# Design review: a minibinder against a DUF7832 domain-containing protein

The starting design was a 64-residue minibinder that laid its second and third helices against a DUF7832 domain-containing protein from Gammaproteobacteria. Every structure and effect described here was computed rather than measured.

Target sequence: MMSEVYATVQFGREQDNTQLLGVIVAFLASRDLLDNVLVARHGSAVARLKMQDLKGAEFLTTVLDGELCAEHCNDLGRAFCKANLQGEAGAELAAMVADSQVQDWQLFDELLPKMSQSLRALAAPKRGLKQLAAKVLQFPTRKR

Starting binder: QNYGYTARFLIKEARRLKRKVKSPAAKRLLERIIKYLEKEGDSVSQPDFAQIMAILSRQADEVQ

The two are predicted to dock like this:
């Protein structure tokens, strides 16, 4: 019943995560990773976000009520949030934001290659790692 | 800084809205805003005040 919360907006100089979360939400919208019911219900806001007429932080705090949850995302979006708001990948993105001298859509552009790479890795078949290992090591592979 | 933008005024408005919003997420957001304003008081920067006012204004529109 309760949807998993991936991140919440925090206030304060050391706890402020609005730029990071705003960029994440903007990426989710740009790559069609938001839940279809959410998109239908908030079509104008989603369209403005995709056209960069609305900032990700504004969408997060006004449409998502300051929390990014599993219910806001489709299946691939959920995988993306888990991979990029936690662990090493999450820490890496947060460090990039902390080191950046720009905000909002310029920050989005700085993070876009990393987020896109992460998304491609999530969509890749698991067989890719197995096939690579077999090719490099000449694994004895059973054939039919 | 105008008296109408003092932390006390915004806390009162946030508490009023917290009672009226239906979304549990909105209630939690408003709770975080209240606690932040209670902690920082007059130390809150003008950009932070502006952001909080925008959030409160949006939530007020949602409950109308």
């Amino acid at each position: 019943m309760m949807s998993e919360v991936y991140a919440t907006v925090q206030f304060g100089r050391e706890q402020d995560n609005t730029q990071l979360l705003g960029v994440i939400v903007a990426f989710l919208a740009s790559r069609d990773l938001l839940d279809n019911v959410l998109v239908a219900r908030h079509g104008s806001a989603v369209a403005r976000l995709k056209m960069q007429d609305l900032k990700g932080a504004e969408f997060l705090t006004t449409v998502l009520d300051g929390e990014l949850c599993a219910e806001h995302c489709n299946d691939l979006g959920r995988a993306f949030c888990k991979a990029n708001l936690q662990g090493e990948a999450g820490a890496e993105l947060a460090a990039m934001v902390a080191d950046s001298q720009v905000q909002d859509w310029q920050l989005f552009d700085e993070l876009l290659p990393k987020m896109s790479q992460s998304l491609r890795a999530l969509a890749a078949p698991k067989r890719g790692l197995k096939q690579l290992a077999a090719k490099v090591l000449q694994f004895p592979t059973r054939k039919r | 800084q105008n008296y109408g933008y003092t932390a006390r005024f915004l806390i009162k408005e946030a508490r009023r809205l917290k009672r009226k919003v239906k979304s549990p997420a909105a209630k939690r957001l408003l709770e975080r805003i209240i606690k932040y304003l209670e902690k920082e008081g007059d130390s809150v920067s003008q950009p932070d005040f502006a952001q909080i006012m925008a959030i409160l204004s949006r939530q007020a529109d949602e409950v109308q």

The binder's Leu29, Ile33, Tyr36 and Ile55 gathered around Phe11 in a target loop. Beside this hydrophobic cluster, binder Arg28 and Arg32 formed salt bridges with target Glu67, while binder Ser23 and Gln59 hydrogen-bonded to target Asp65. Each variant was made by mutating the reference, meaning the best binder so far, and was judged against it.

## 1. Ala54 to Ile

The binder was altered by Ala54 to Ile, and its predicted grip stayed about the same. Neither side chain made steady contact with the target from this helix 3 position, so the added bulk apparently went unused. The mutation was not kept.

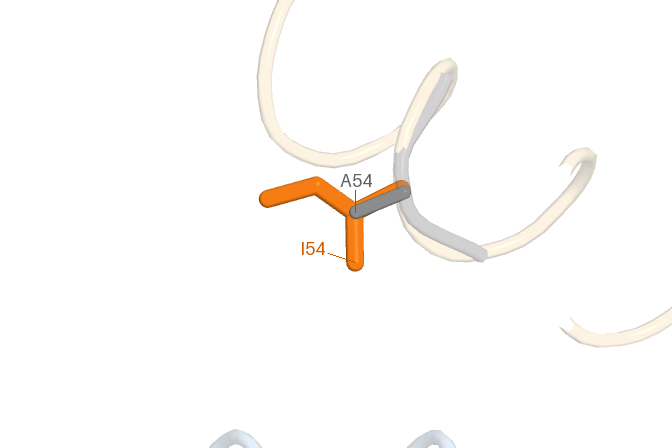
Ala54 to Ile, with the old side chain gray and the new one orange; target residues, otherwise blue, are too distant to be drawn. Each close-up shows one of several predicted models, with close polar atoms joined by dashes; the text follows the consensus of the predictions, so the two can differ.

## 2. Pro47 to Glu

With Pro47 to Glu, modelled binding held about level. The helix 3 proline had no lasting target contact, and glutamate only grazed target Gln103, probably too lightly to matter. The starting design remained the reference.

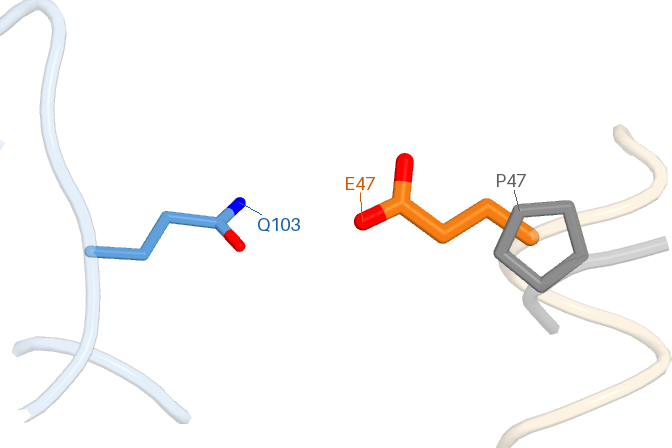
Pro47 to Glu, with target Gln103.

## 3. Ile55 to Ser and Arg58 to Ile

Ile55 to Ser with Arg58 to Ile was predicted to make a far looser binder. In helix 3, Ile55 had rested against target Phe11 and Thr61, and Arg58 against target Thr62. The variant could not be placed reliably on the target and was dropped. Serine may have given up hydrophobic packing, and isoleucine a useful charge near an acidic surface, but their effects could not be separated.

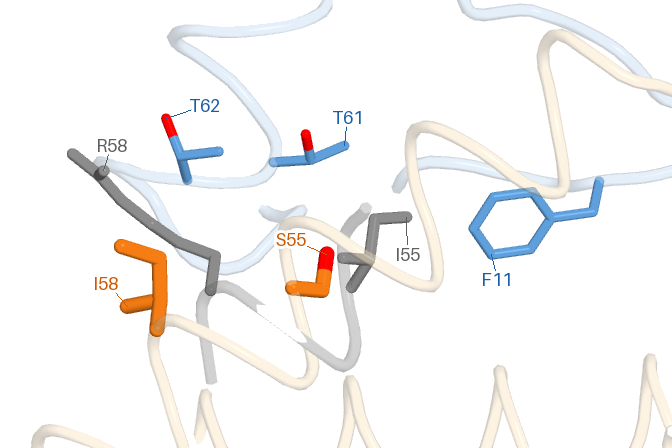
Ile55 to Ser and Arg58 to Ile, with target Phe11, Thr61 and Thr62.

## 4. Ser43 to Leu and Arg58 to Lys

Relative to the reference, Ser43 to Leu with Arg58 to Lys strengthened the computed association. Binder loop position 43 had no steady target contact before or after. Lys58 kept arginine's packing against target Thr62, adding a hydrogen bond to that residue's backbone and a salt bridge to target Asp65. These bonds offered a plausible explanation, although neither mutation was tested alone. Both were carried forward.

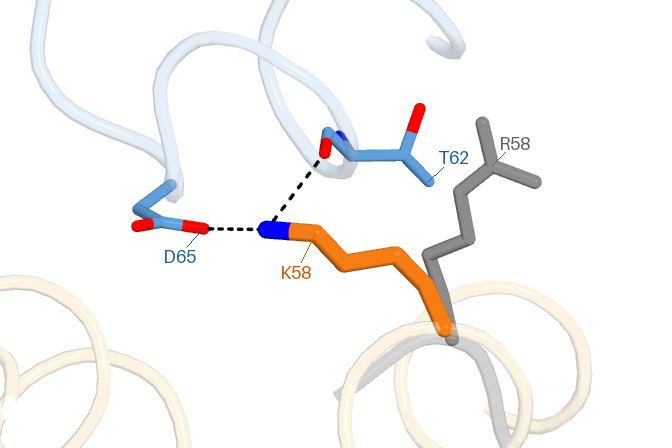
Arg58 to Lys, with target Thr62 and Asp65.

## 5. Arg28 to Met

According to the prediction, Arg28 to Met made the binder worse at holding the target. Arginine had reached from helix 2 to form a salt bridge with Glu67 on a target strand, whereas neutral methionine found no steady partner. The lost charge pair was the likely cost, and Arg28 stayed.

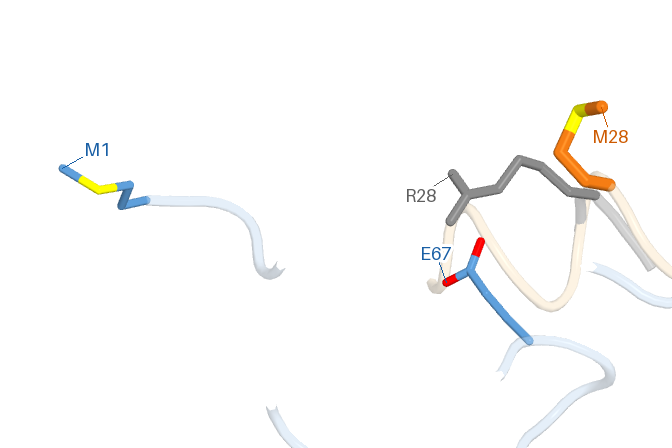
Arg28 to Met, with target Met1 and Glu67.

## 6. Ile33 to Met

Changing Ile33 to Met left the modelled grip much as it was. Both side chains lay against target Phe11, suggesting that this helix 2 site accepted more than one hydrophobic shape. Hydrogen bonds appeared from binder Arg32 to the backbone of target Gly66 and from binder Gln51 to target Thr18, without evident benefit. The reference was unchanged.

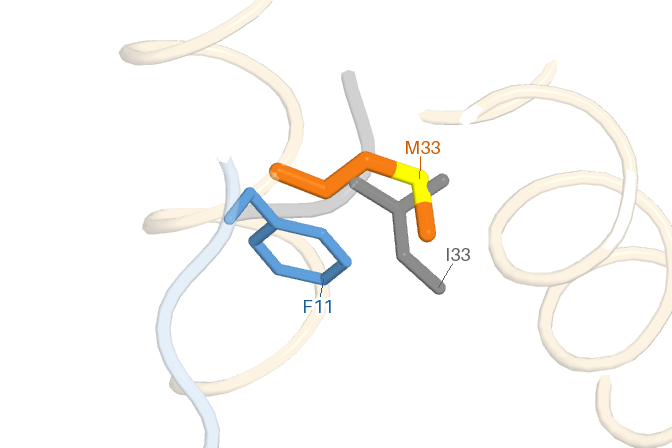
Ile33 to Met, with target Phe11.

## 7. Ala25 to His and Arg28 to His

With Ala25 to His and Arg28 to His, predicted binding worsened sharply. In helix 2, Ala25 had brushed target Asp65 and Glu67, and Arg28 had paired with that glutamate. No dependable bound arrangement emerged, and the pair was discarded. Histidine, mostly neutral and shorter than arginine, probably could not replace the salt bridge, and its ring may have crowded position 25.

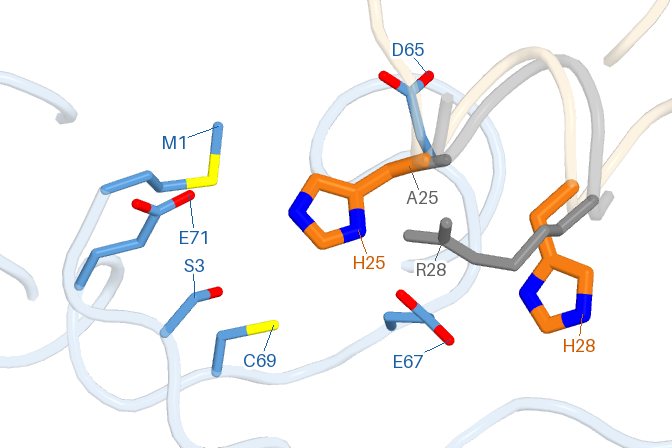
Ala25 to His and Arg28 to His, with target residues including Asp65, Glu67 and Glu71.

## 8. Ser23 to Thr and Leu29 to Val

Ser23 to Thr with Leu29 to Val gave a much looser binder in the prediction. The loop residue Ser23 had lightly touched target Asp65, while Leu29 in helix 2 had nestled against target Phe11, Asp65 and Gly66. The variant's placement was too uncertain to show new contacts. Valine is shorter and less suited to helices than leucine, which may have mattered, though threonine could have contributed. Neither was kept.

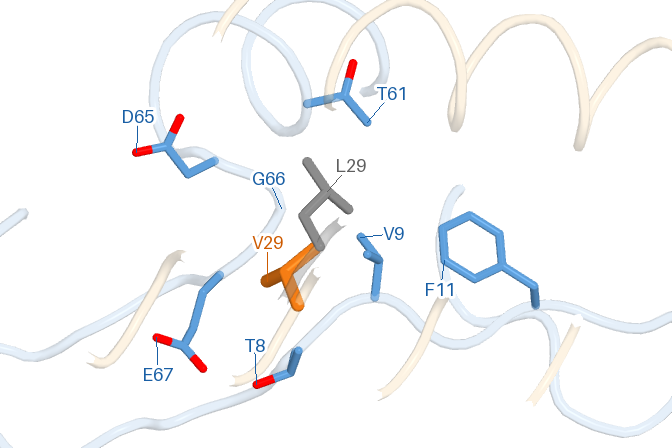
Leu29 to Val, with target residues including Phe11, Asp65 and Gly66.

## 9. Arg28 to Tyr

Relative to the reference, Arg28 to Tyr greatly weakened the computed association. Tyrosine lacked the charge for arginine's salt bridge to target Glu67, and the binding geometry became uncertain. A bulky, rigid ring might explain why it fared worse than methionine. Arginine was retained.

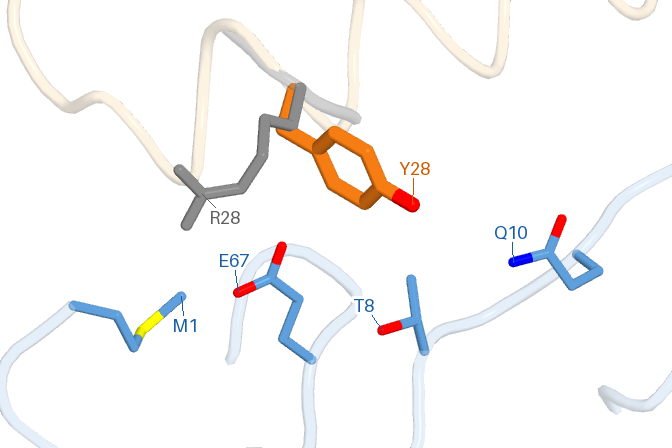
Arg28 to Tyr, overlaid on the reference's pose, with target Met1, Thr8, Gln10 and Glu67.

## 10. Arg32 to Leu

According to the prediction, Arg32 to Leu left the binder far worse at holding the target. From helix 2, arginine had lain against target Thr8 and Phe11 and hydrogen-bonded to the backbone of target Val9. The variant had no trustworthy position on the target, perhaps because leucine offered neither the reach nor the hydrogen-bond donor. It was set aside.

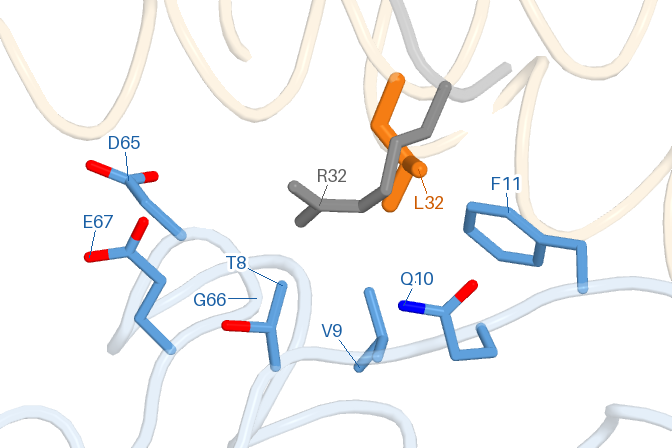
Arg32 to Leu, with target residues including Thr8, Val9, Phe11 and Glu67.

## 11. Ala54 to Ile

The binder was again altered by Ala54 to Ile, and this time its predicted grip tightened. Alanine had just reached target Thr62, while isoleucine skimmed both Glu58 and Thr62 on the target helix. Such light contacts did not fully explain the gain. The contrast with variant 1 suggested a dependence on background, which now included binder Leu43 and Lys58. Ile54 joined the reference.

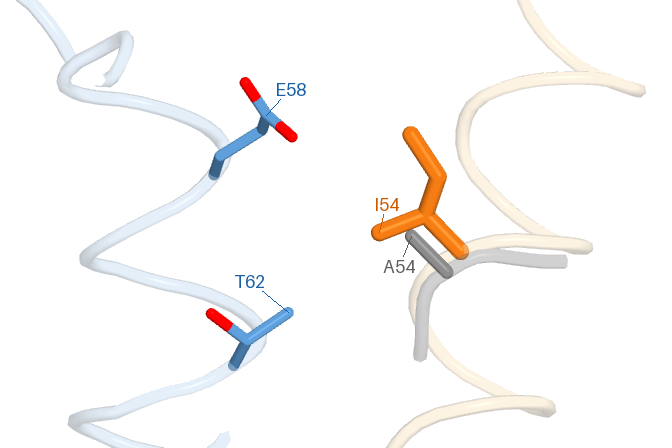
Ala54 to Ile, with target Glu58 and Thr62.

## 12. Leu29 to Tyr and Arg32 to Glu

With Leu29 to Tyr and Arg32 to Glu, modelled binding fell steeply. Leu29 had fitted against target Phe11, Asp65 and Gly66, while Arg32 had engaged target Thr8, Val9 and Phe11 and formed a salt bridge with target Glu67. The new contacts could not be established. Glutamate may have been repelled by that acidic partner, and tyrosine may have been too large. Both were dropped.

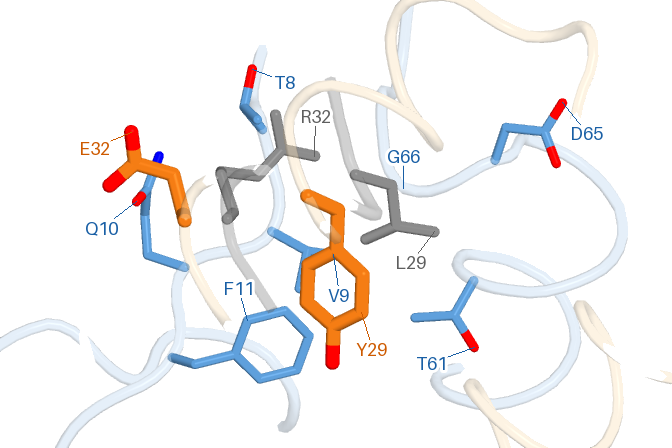
Leu29 to Tyr and Arg32 to Glu, overlaid on the reference's pose, with target residues including Thr8, Val9, Phe11 and Asp65.

## 13. Ala25 to Pro and Lys58 to Arg

Ala25 to Pro with Lys58 to Arg was predicted to make a far looser binder. Proline preserved alanine's faint contacts with target Asp65 and Glu67, though it may have disturbed helix 2. Arginine still leaned on target Thr62 but lost lysine's backbone hydrogen bond there and the salt bridge to target Asp65. Binder Arg32 also lost its packing against target Phe11. This fitted a preference for Lys58 without isolating it, and the reference stood.

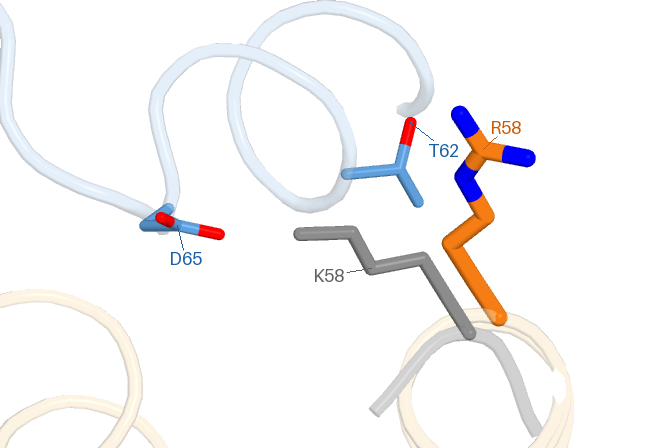
Lys58 to Arg, with target Thr62 and Asp65.

## 14. Gln59 to Lys

Relative to the reference, Gln59 to Lys did not appreciably alter the computed association. This helix 3 position traded a hydrogen bond to target Asp65 for a salt bridge and gained a hydrogen bond to the backbone of target Thr62. Binder Arg32 meanwhile lost its packing against target Phe11, possibly offsetting the gain. Gln59 stayed.

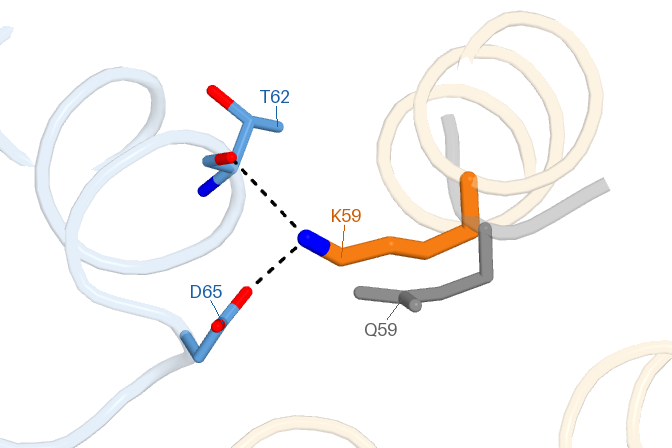
Gln59 to Lys, with target Thr62 and Asp65.

## 15. Gln51 to Leu

According to the prediction, Gln51 to Leu made the binder far better at holding the target. Glutamine had only brushed target Phe11, Thr18, Ala57 and Thr61, whereas leucine settled against target Thr18, Ala57 and Glu58. Binder Ile52 gained packing against target Phe11 as binder Arg32 lost it, and binder Ile54 closed onto target Glu58. A nonpolar side chain is cheaper to bury than an amide, and it probably seated helix 3 more snugly. Leu51 was carried forward.

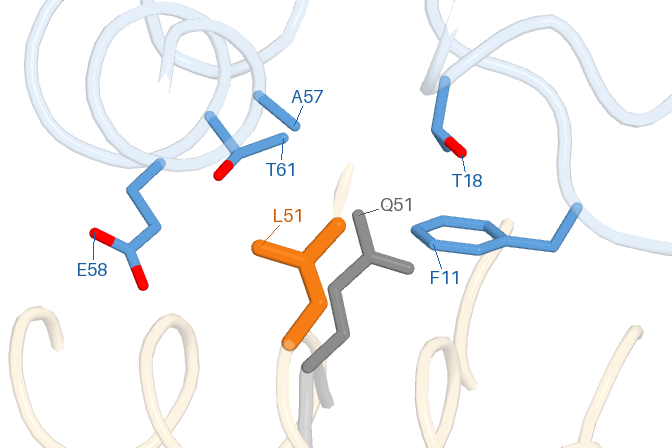
Gln51 to Leu, with target Phe11, Thr18, Ala57, Glu58 and Thr61.

## 16. Ile55 to His and Lys58 to His

Changing Ile55 to His and Lys58 to His greatly loosened the modelled grip. Packing between position 55 and target Thr61 dwindled to a light touch. His58 kept lysine's contacts with target Thr62 but not the salt bridge to target Asp65. Binder Leu29 lost its packing against target Gly66, and a new hydrogen bond from binder Asp48 to the backbone of target Gly12 apparently could not compensate. Neither mutation was kept.

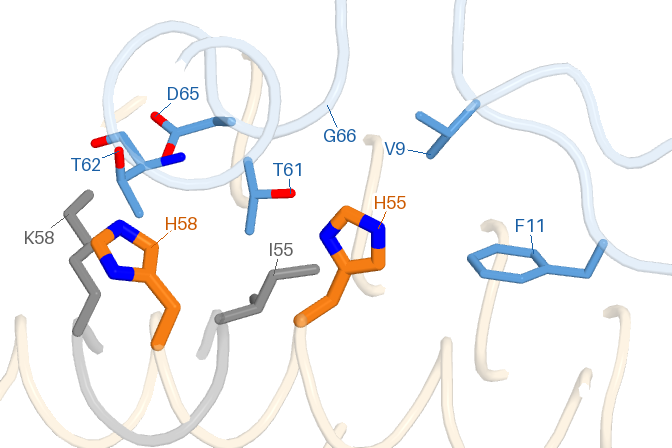
Ile55 to His and Lys58 to His, with target residues including Thr61, Thr62 and Asp65.

## 17. Tyr36 to Phe and Leu43 to Tyr

With Tyr36 to Phe and Leu43 to Tyr, predicted binding held about steady. In helix 2, Phe36 covered target Phe11 and Gly12 as tyrosine had, suggesting that the hydroxyl was dispensable. Loop position 43 still had no steady partner. Binder Pro47 met target Gln15, while binder Asp48 hydrogen-bonded to target Gln15 and the Gly12 backbone and escaped the like charge of target Asp16. These shifts brought no clear advantage, and the reference stood.

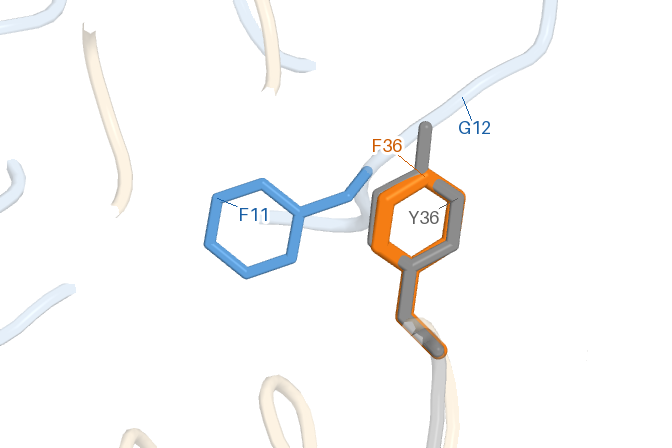
Tyr36 to Phe, with target Phe11 and Gly12.

## The final design and the target's preferences

The best design was variant 15, carrying Ser43 to Leu, Gln51 to Leu, Ala54 to Ile and Arg58 to Lys. It was predicted to bind far better than the start, with a confidently modelled interface.

Final binder: QNYGYTARFLIKEARRLKRKVKSPAAKRLLERIIKYLEKEGDLVSQPDFALIMIILSKQADEVQ

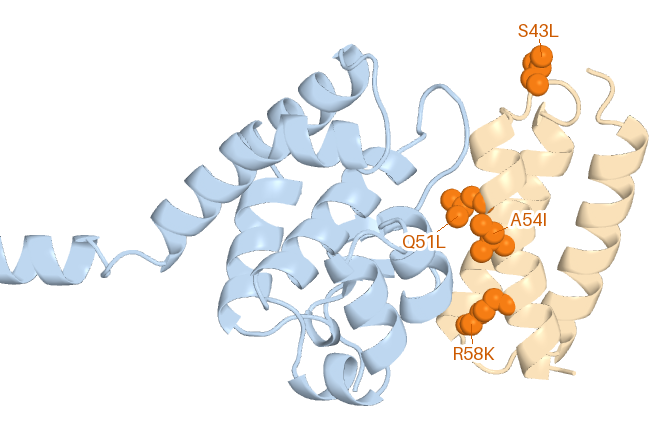
The final complex, with the target pale blue, the binder pale orange and side chains that differ from the start as orange spheres.

The predictions favored hydrophobic cover for target Phe11, supplied by binder Leu29, Ile33, Tyr36 and Ile52, with methionine tolerated at 33 and phenylalanine at 36. Along helix 3 they favored aliphatic side chains: most clearly Leu51 against target Thr18, Ala57 and Glu58, alongside Ile54 against target Glu58 and Ile55 against target Thr61.

Around that core, they favored positive charges and hydrogen-bond donors. Binder Arg28 and Arg32 served target Glu67, with Arg32 also bonding to the target backbone, while binder Lys58 and either glutamine or lysine at 59 served target Asp65.

They disfavored replacing either arginine with the uncharged residues tried. Histidine or proline at binder position 25, threonine at 23, a smaller or larger residue at 29, glutamate at 32, a polar residue at 55 and departures from lysine at 58 also warranted caution, although each was tested only alongside another mutation.